# Nanobody variants against the HTH-type transcriptional regulator yqaF

Target, yqaF: MKIGKSLRETRLAAGLTQTEMAAGVASESFYSKVERGIHNIDADTLVKLLKARKINPVGFFKQAIDIAGNEKNTASNR

Starting nanobody (VHH), numbered sequentially along the chain: QVQLVESGGGLVQPGGSLRLSCAASGFTLNDYVMNWVRQPPGKGLEWVSGITVFFFITYYADSVEGRFTIIRDNDKKMVYLQMTSLKTEDTAVYYCARYAFGSSSDEPDHEGQGTQVTVSS

Modelled complex:
């Protein structure tokens, strides 16, 4: 599951900057590292982010699963 | 080469409807987050709507939610913005925008030249 890539895809589709996405929940620096896959994010913080930005969690996790499947397909072409 | 061409703008009365089109060429539309943004007269760019690559999850600015619908058609390489219940504050130049996959940049890497929507009684 690719949480960071799902966050970035969702944030861009929602027209938000990283600062806006993280506001009131986490530092922009921490959020940026999560988006890039450098840092993990715990479930409680992730849910707070999604709720603060009115993002539907069901759609978000379906997307994260699909991104992971797509990346495996891309890697297999190597 | 990457190209985005918006069309379908025009003059409509308040309460009217209009459908904007964004024709994409030179890339695989399936792989990109797509947004509509607008620039009202004398103002900066304002995000309107976006649609994800996977499951076509849609997002809307509060000012347009319930009135506008973003649609992507990957087979036809088209993105649409269906606008209903138009208001004078919806008057703007509308642009479609593409975001680079895998980039850390928040800026779109391509935009069209825009299409004018004028809502006036």
């Amino acid at each position: 599951m690719k949480i960071g890539k799902s966050l970035r895809e969702t944030r861009l589709a929602a027209g938000l900057t990283q600062t806006e996405m993280a506001a009131g929940v986490a530092s922009e620096s921490f959020y940026s590292k999560v988006e890039r896959g450098i840092h993990n994010i715990d479930a409680d913080t992730l849910v707070k982010l999604l709720k603060a930005r009115k993002i539907n969690p069901v759609g978000f996790f379906k997307q994260a699963i699909d991104i992971a499947g797509n990346e495996k397909n891309t890697a297999s072409n190597r | 080469q990457v190209q985005l061409v918006e069309s379908g703008g025009g003059l409509v009365q308040p309460g009217g409807s209009l459908r904007l089109s964004c024709a994409a060429s030179g890339f695989t539309l399936n792989d990109y987050v797509m947004n509509w943004v607008r620039q009202p007269p004398g103002k900066g760019l304002e995000w309107v709507s976006g649609i994800t690559v996977f499951f076509f999850i849609t997002y809307y600015a509060d000012s347009v939610e319930g009135r506008f619908t973003i649609i992507r058609d990957n087979d036809k390489k088209m993105v649409y913005l269906q606008m209903t219940s138009l208001k004078t504050e919806d008057t703007a130049v509308y642009y479609c925008a593409r975001y680079a996959f895998g980039s850390s940049s928040d800026e779109p890497d391509h935009e069209g030249q825009g299409t004018q929507v004028t809502v006036s009684s």

Every structure and binding outcome described here is computed, not measured.

## CDR1 and the tip of CDR2

Trial 1 makes the change V33A in the binder, where the valine rests against target residues E9, L12 and A13. Predicted binding strength is lower than for the starting design, so V33 stays. The variant has no reliable pose, but alanine is probably too short to fill the space against this target helix.

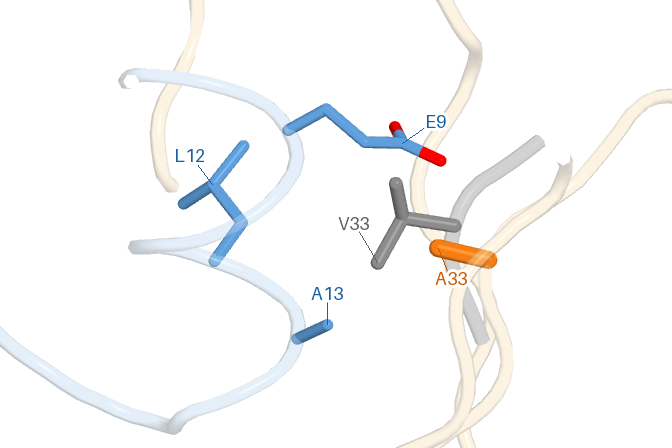
V33A beside target E9, L12 and A13, with the old side chain in gray, the new one in orange and target residues in blue. The close-ups each come from a single predicted structure, whose polar contacts are dashed; the description keeps to bonds found in a majority of the models.

Trial 2 tests F54K. The phenylalanine lies against target Q63, D66, I67 and N70, and its backbone hydrogen-bonds to E9. Predicted binding is greatly improved, and the variant becomes the best design so far. Of those partners the lysine keeps only D66, with which it now forms a salt bridge. A complementary charge appears to suit this acidic spot better than a broad nonpolar contact.

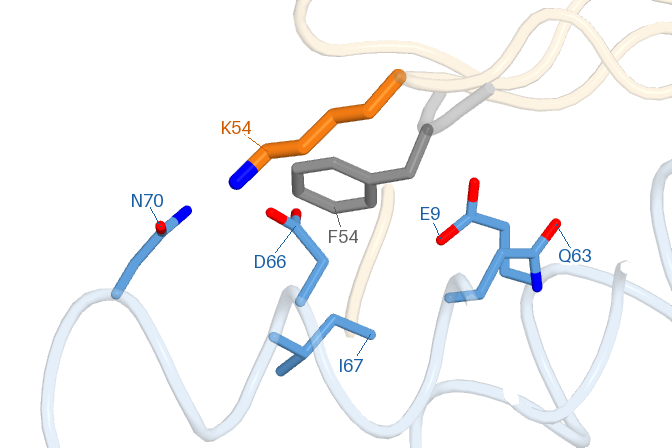
F54K with target E9, Q63, D66, I67 and N70.

## The strand after CDR2

Trial 3 introduces Y59N, replacing a tyrosine that covers target T10, A13 and A14. The binder's modelled hold becomes much looser, and the change is dropped. Asparagine reaches both alanines but not T10. Binder V53 also loses its backbone hydrogen bond to target E9, and binder F101 leaves target I67. A small polar amide is probably a poor cover for this patch of methyl groups.

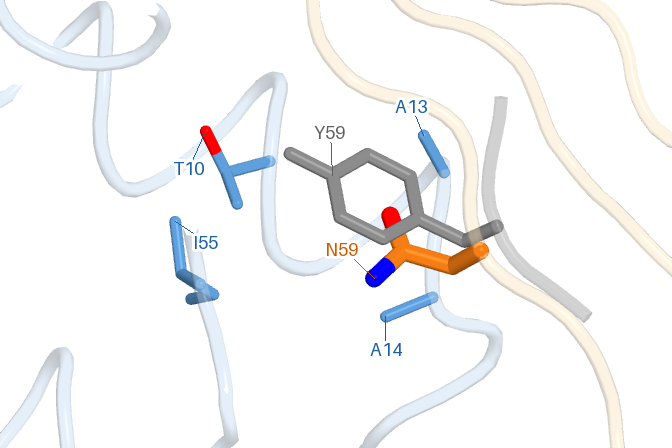
Y59N with target T10, A13, A14 and I55.

Trial 4, Y59F, removes only the hydroxyl from the ring over target T10, A13 and A14. Binding holds steady in the prediction, and Y59 is retained. Phenylalanine touches the same residues, which suggests that the ring matters and the hydroxyl adds little.

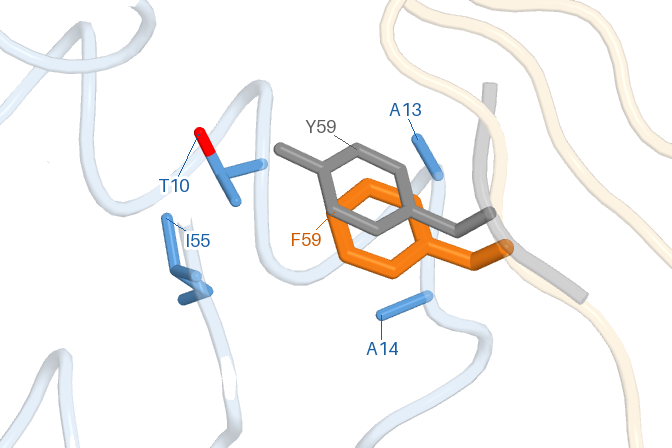
Y59F with target T10, A13, A14 and I55.

## CDR3 and CDR2 around target R8 and E9

Trial 5 makes S105Y at a serine whose backbone hydrogen-bonds to target R8. The change does not appreciably alter predicted binding and is not kept. The tyrosine finds no stable partner, and binder S103 also loses its backbone bond to R8. These bonds therefore seem dispensable in this setting.

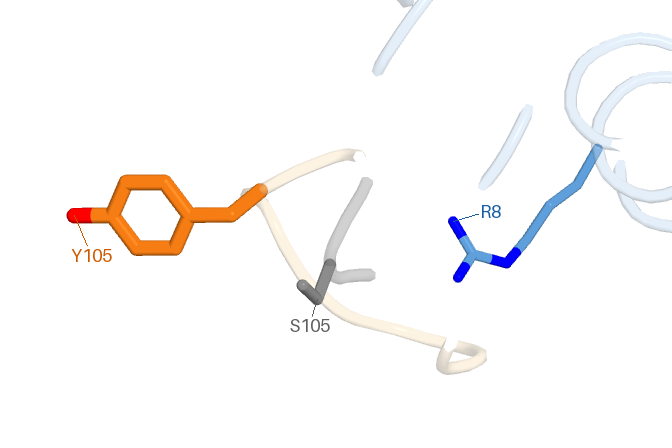
S105Y with target R8.

Trial 6 tests T52H, where the threonine sits against target E9 and Q63. Computed binding strength is lower than for the best design so far, so T52 stays. Histidine keeps both contacts and adds a hydrogen bond to E9, while binder D106 gains contact with target L12. However, the backbone bond between binder G50 and target A13 disappears, and binder V53 loses both its bond and its packing with E9. The rigid ring may be awkward to accommodate here.

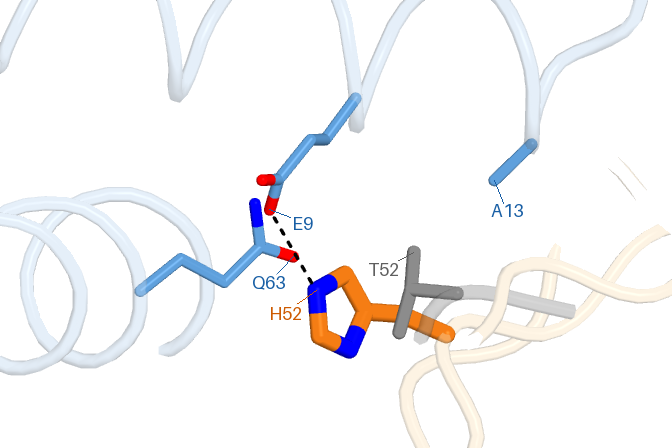
T52H with target E9, A13 and Q63.

Trial 7 combines A100D and G102R. The alanine only grazes target R8 and L12, and the glycine has no persistent contact. Predicted binding is improved, and both changes are carried forward. D100 just brushes target R8, and R102 just brushes N70. Nearby, binder F101 gains packing and a backbone hydrogen bond with R8, binder D106 meets L12, and binder V33 leaves E9. The pair may settle CDR3 against the target helix, but neither change can be credited alone.

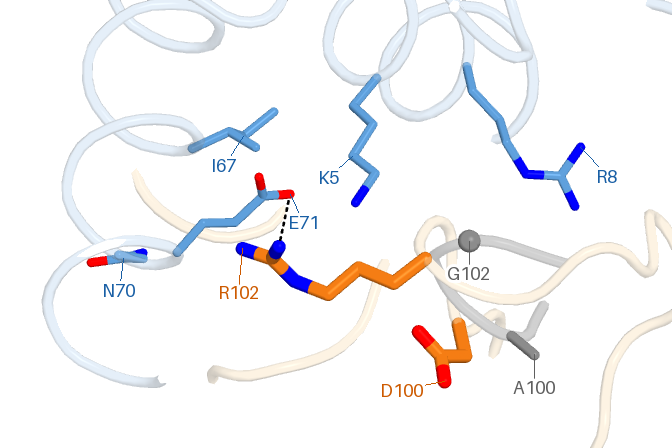
A100D and G102R with target K5, R8, I67, N70 and E71.

Trial 8, S104G, removes a side chain at a position in marginal contact with target R8. The modelled hold is neither tighter nor looser, and S104 remains. Glycine makes equally slight contact with R8, so the serine hydroxyl probably contributes little.

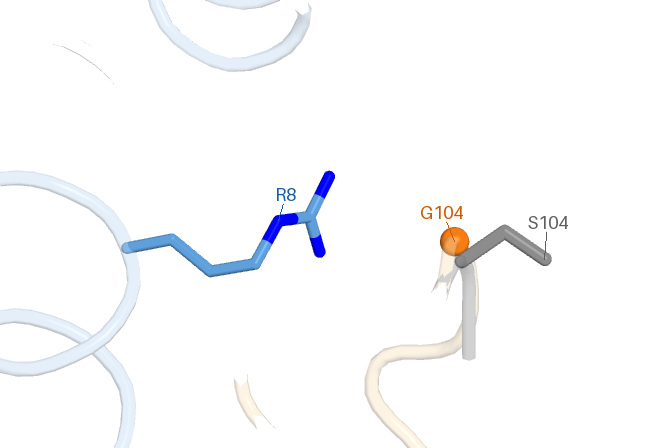
S104G with target R8.

Trial 9 makes T52E at the threonine touching target E9 and Q63. Binding holds steady according to the model, and the change is not adopted. Glutamate lies against E9 and A13 and hydrogen-bonds to Q63, but brings its negative charge close to that of E9. Binder V33 regains target E9, V53 loses its bond and packing there, and binder Y59 leaves target T10. The gains and losses plausibly cancel.

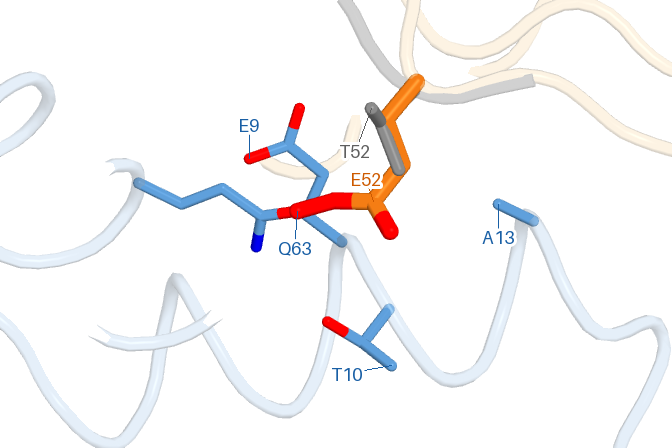
T52E with target E9, T10, A13 and Q63.

Trial 10 tests F101I. The phenylalanine contacts target R8, E9 and I67, and its backbone hydrogen-bonds to R8. The change leaves predicted binding about where it was, so F101 stays. Isoleucine preserves the backbone bond and the E9 contact, suggesting that the ring's further reach is not essential.

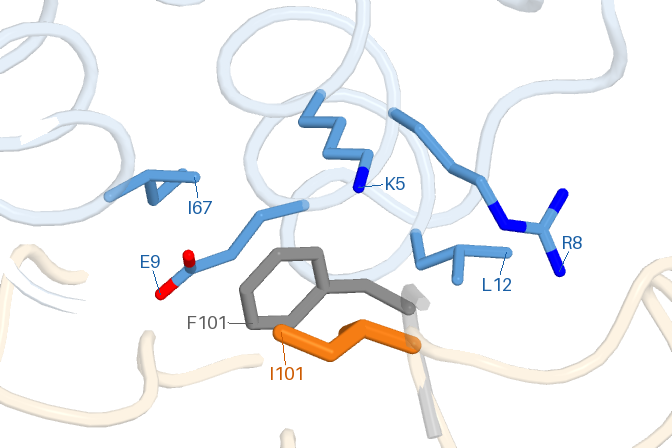
F101I with target K5, R8, E9, L12 and I67.

## CDR2 and its adjoining strand

Trial 11 pairs T52L with Y59T. The original threonine meets target E9 and Q63, and the tyrosine covers T10, A13 and A14. Predicted binding strength is far lower than for the best design so far, and neither change is kept. The binder cannot be placed reliably, so the new contacts are unknown. Loss of the ring at position 59 is a plausible cause given Y59N, although the leucine may also contribute.

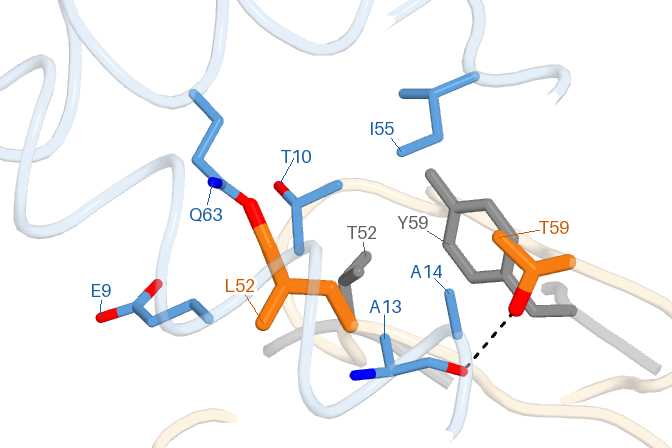
T52L and Y59T with target E9, T10, A13, A14, I55 and Q63.

Trial 12 makes F56G at a phenylalanine with no lasting target contact. Computed binding is improved, and the change joins the best design so far. Glycine makes no lasting contact either, so the contacts do not explain the result. One possibility is that its backbone freedom eases the CDR2 turn that presents binder K54 and F55.

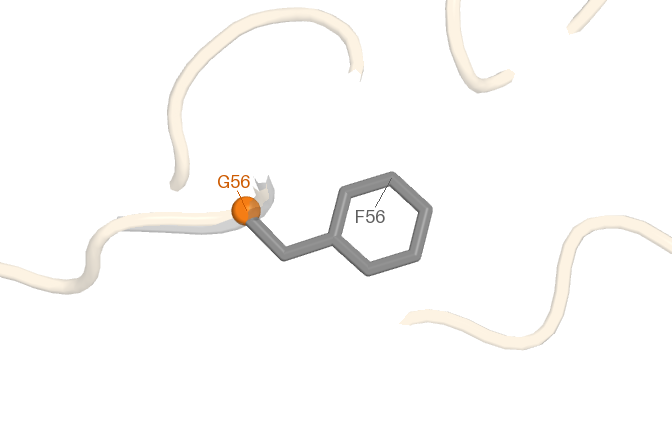
F56G, with no target residue near enough to be drawn.

Trial 13 applies T52L and Y59T to the design that now carries G56. As before, binder T52 touches target E9 and Q63, and Y59 lies over target T10, A13 and A14. The predicted hold is much looser, and the pair is discarded. Again no dependable pose emerges, so glycine in the turn apparently does not compensate for these changes.

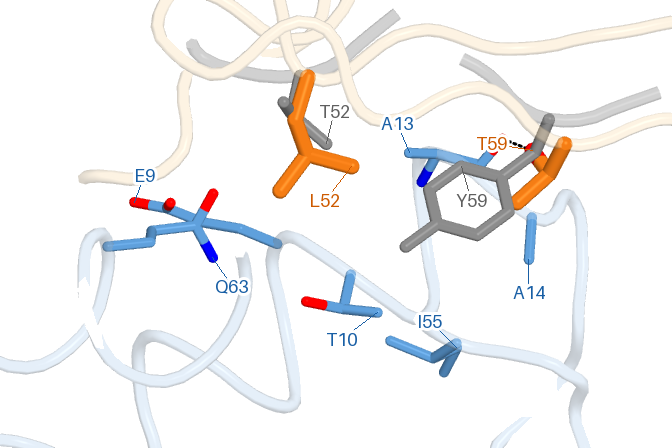
T52L and Y59T with target E9, T10, A13, A14, I55 and Q63.

## Contacts along the target helix from R8 to A14

Trial 14 combines Y59Q and S103P, replacing the ring over target T10, A13 and A14 and a serine whose backbone bonds to R8. Binding drops sharply in the prediction, and neither change is retained. Glutamine reaches only the alanines, while proline scarcely meets R8 and lacks the bond. Binder V53 loses its bond to target E9, and F101 loses its packing with R8 and E9. New contacts join binder V33 to target E9, I57 to Q63, and the D100 backbone to R8. The result resembles Y59N and may again reflect a polar amide on a nonpolar patch, but the proline's share cannot be separated.

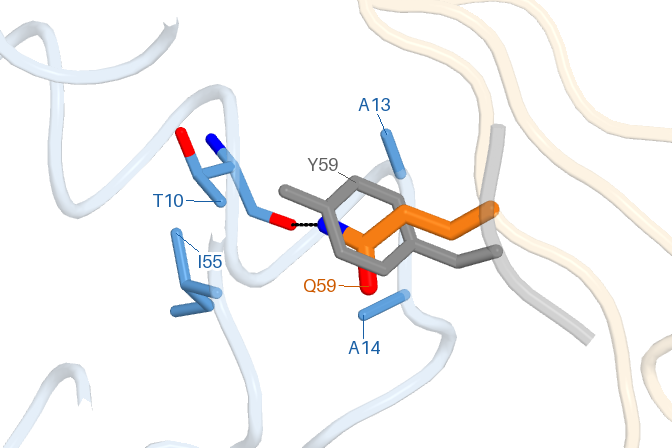
Y59Q with target T10, A13, A14 and I55.

Trial 15 tests F101L at the residue that lies against target R8, E9 and I67 and bonds to R8 through its backbone. The change has no clear effect on modelled binding and is not kept. Like isoleucine, leucine retains the backbone bond and the E9 contact, so this position seems to accept several large hydrophobic shapes.

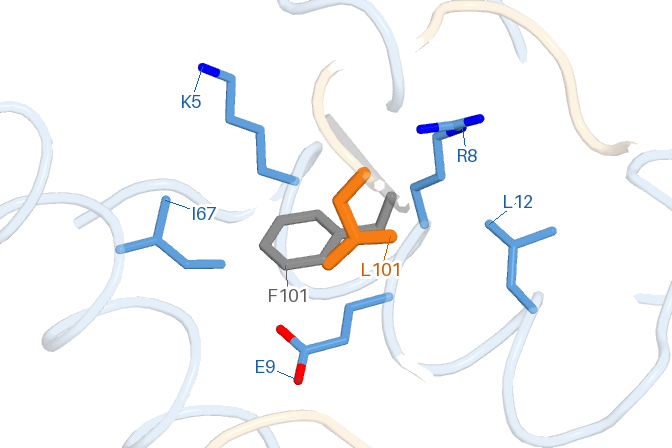
F101L with target K5, R8, E9, L12 and I67.

Trial 16 introduces N35L, where the asparagine hydrogen-bonds to the backbone of target L12. Expected binding strength is far lower than for the best design so far, and N35 stays. Leucine makes no stable contact, and the binder shifts on the target. Binder V33 and D106 lose target L12, and binder F101 loses its packing with R8. Leucine is similar in size but its side chain cannot hydrogen-bond, which suggests that the asparagine's bond helps set the binder's position.

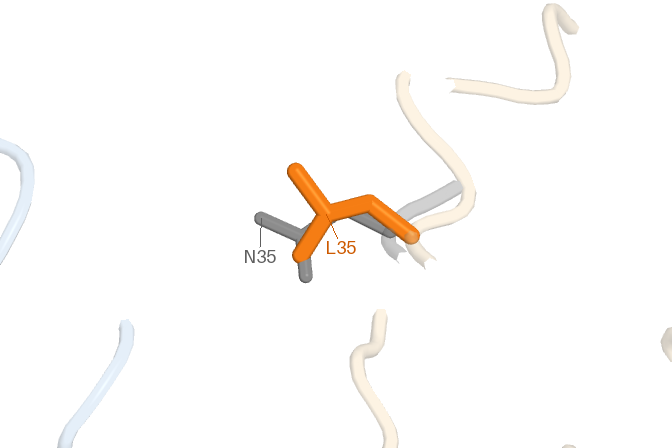
N35L with the old binder laid onto the new pose and no target residue near enough to be drawn.

Trial 17 makes Y59I at the tyrosine covering target T10, A13 and A14. Predicted binding is weakened, and Y59 is retained. Isoleucine touches the alanines but misses T10, and binder F101 loses its packing with target R8. Binder N35 gains contact with A13, W47 bonds to the A13 backbone, and binder I57 reaches target Q63. The loss is smaller than with Y59N, so nonpolar character probably replaces part of what the broad ring provides.

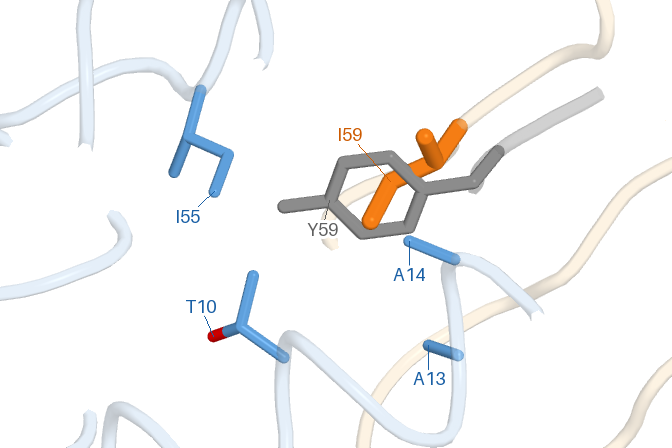
Y59I with target T10, A13, A14 and I55.

## The interface as a whole

The best design overall comes from trial 12 and carries F54K, F56G, A100D and G102R. It is predicted to bind far better than the starting design, with a confidently modelled interface.

Its sequence is: QVQLVESGGGLVQPGGSLRLSCAASGFTLNDYVMNWVRQPPGKGLEWVSGITVKFGITYYADSVEGRFTIIRDNDKKMVYLQMTSLKTEDTAVYYCARYDFRSSSDEPDHEGQGTQVTVSS

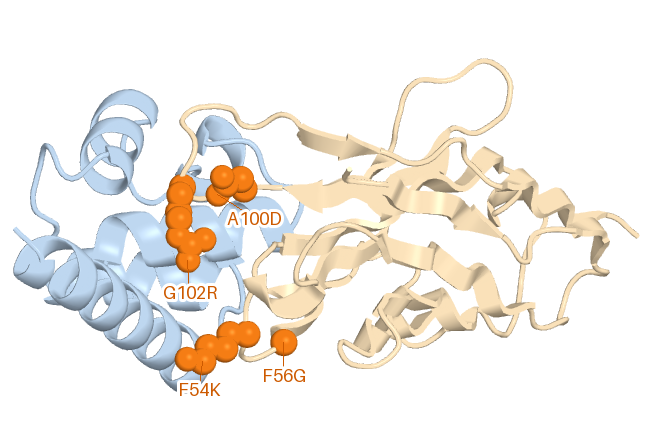
The whole complex, with the target in pale blue, the binder in pale orange and the side chains that differ from the start as orange spheres.

Against yqaF, the predictions favor a binder that fits closely along the target helix from R8 to A14. They prefer valine over alanine at binder position 33, a hydrogen-bonding asparagine at 35 for the target L12 backbone, and an aromatic ring at 59 over target T10, A13 and A14. They also favor a positive side chain at binder position 54, facing target D66. Glycine at 56 and the D100 and R102 pair help predicted binding, probably through loop shape.

Binder position 101 tolerates leucine or isoleucine, 104 glycine, 105 tyrosine and 52 glutamate, all without predicted gain. The predictions argue against shrinking V33, removing the N35 hydrogen bond, placing histidine at 52, or replacing the ring at 59, especially with a small polar side chain.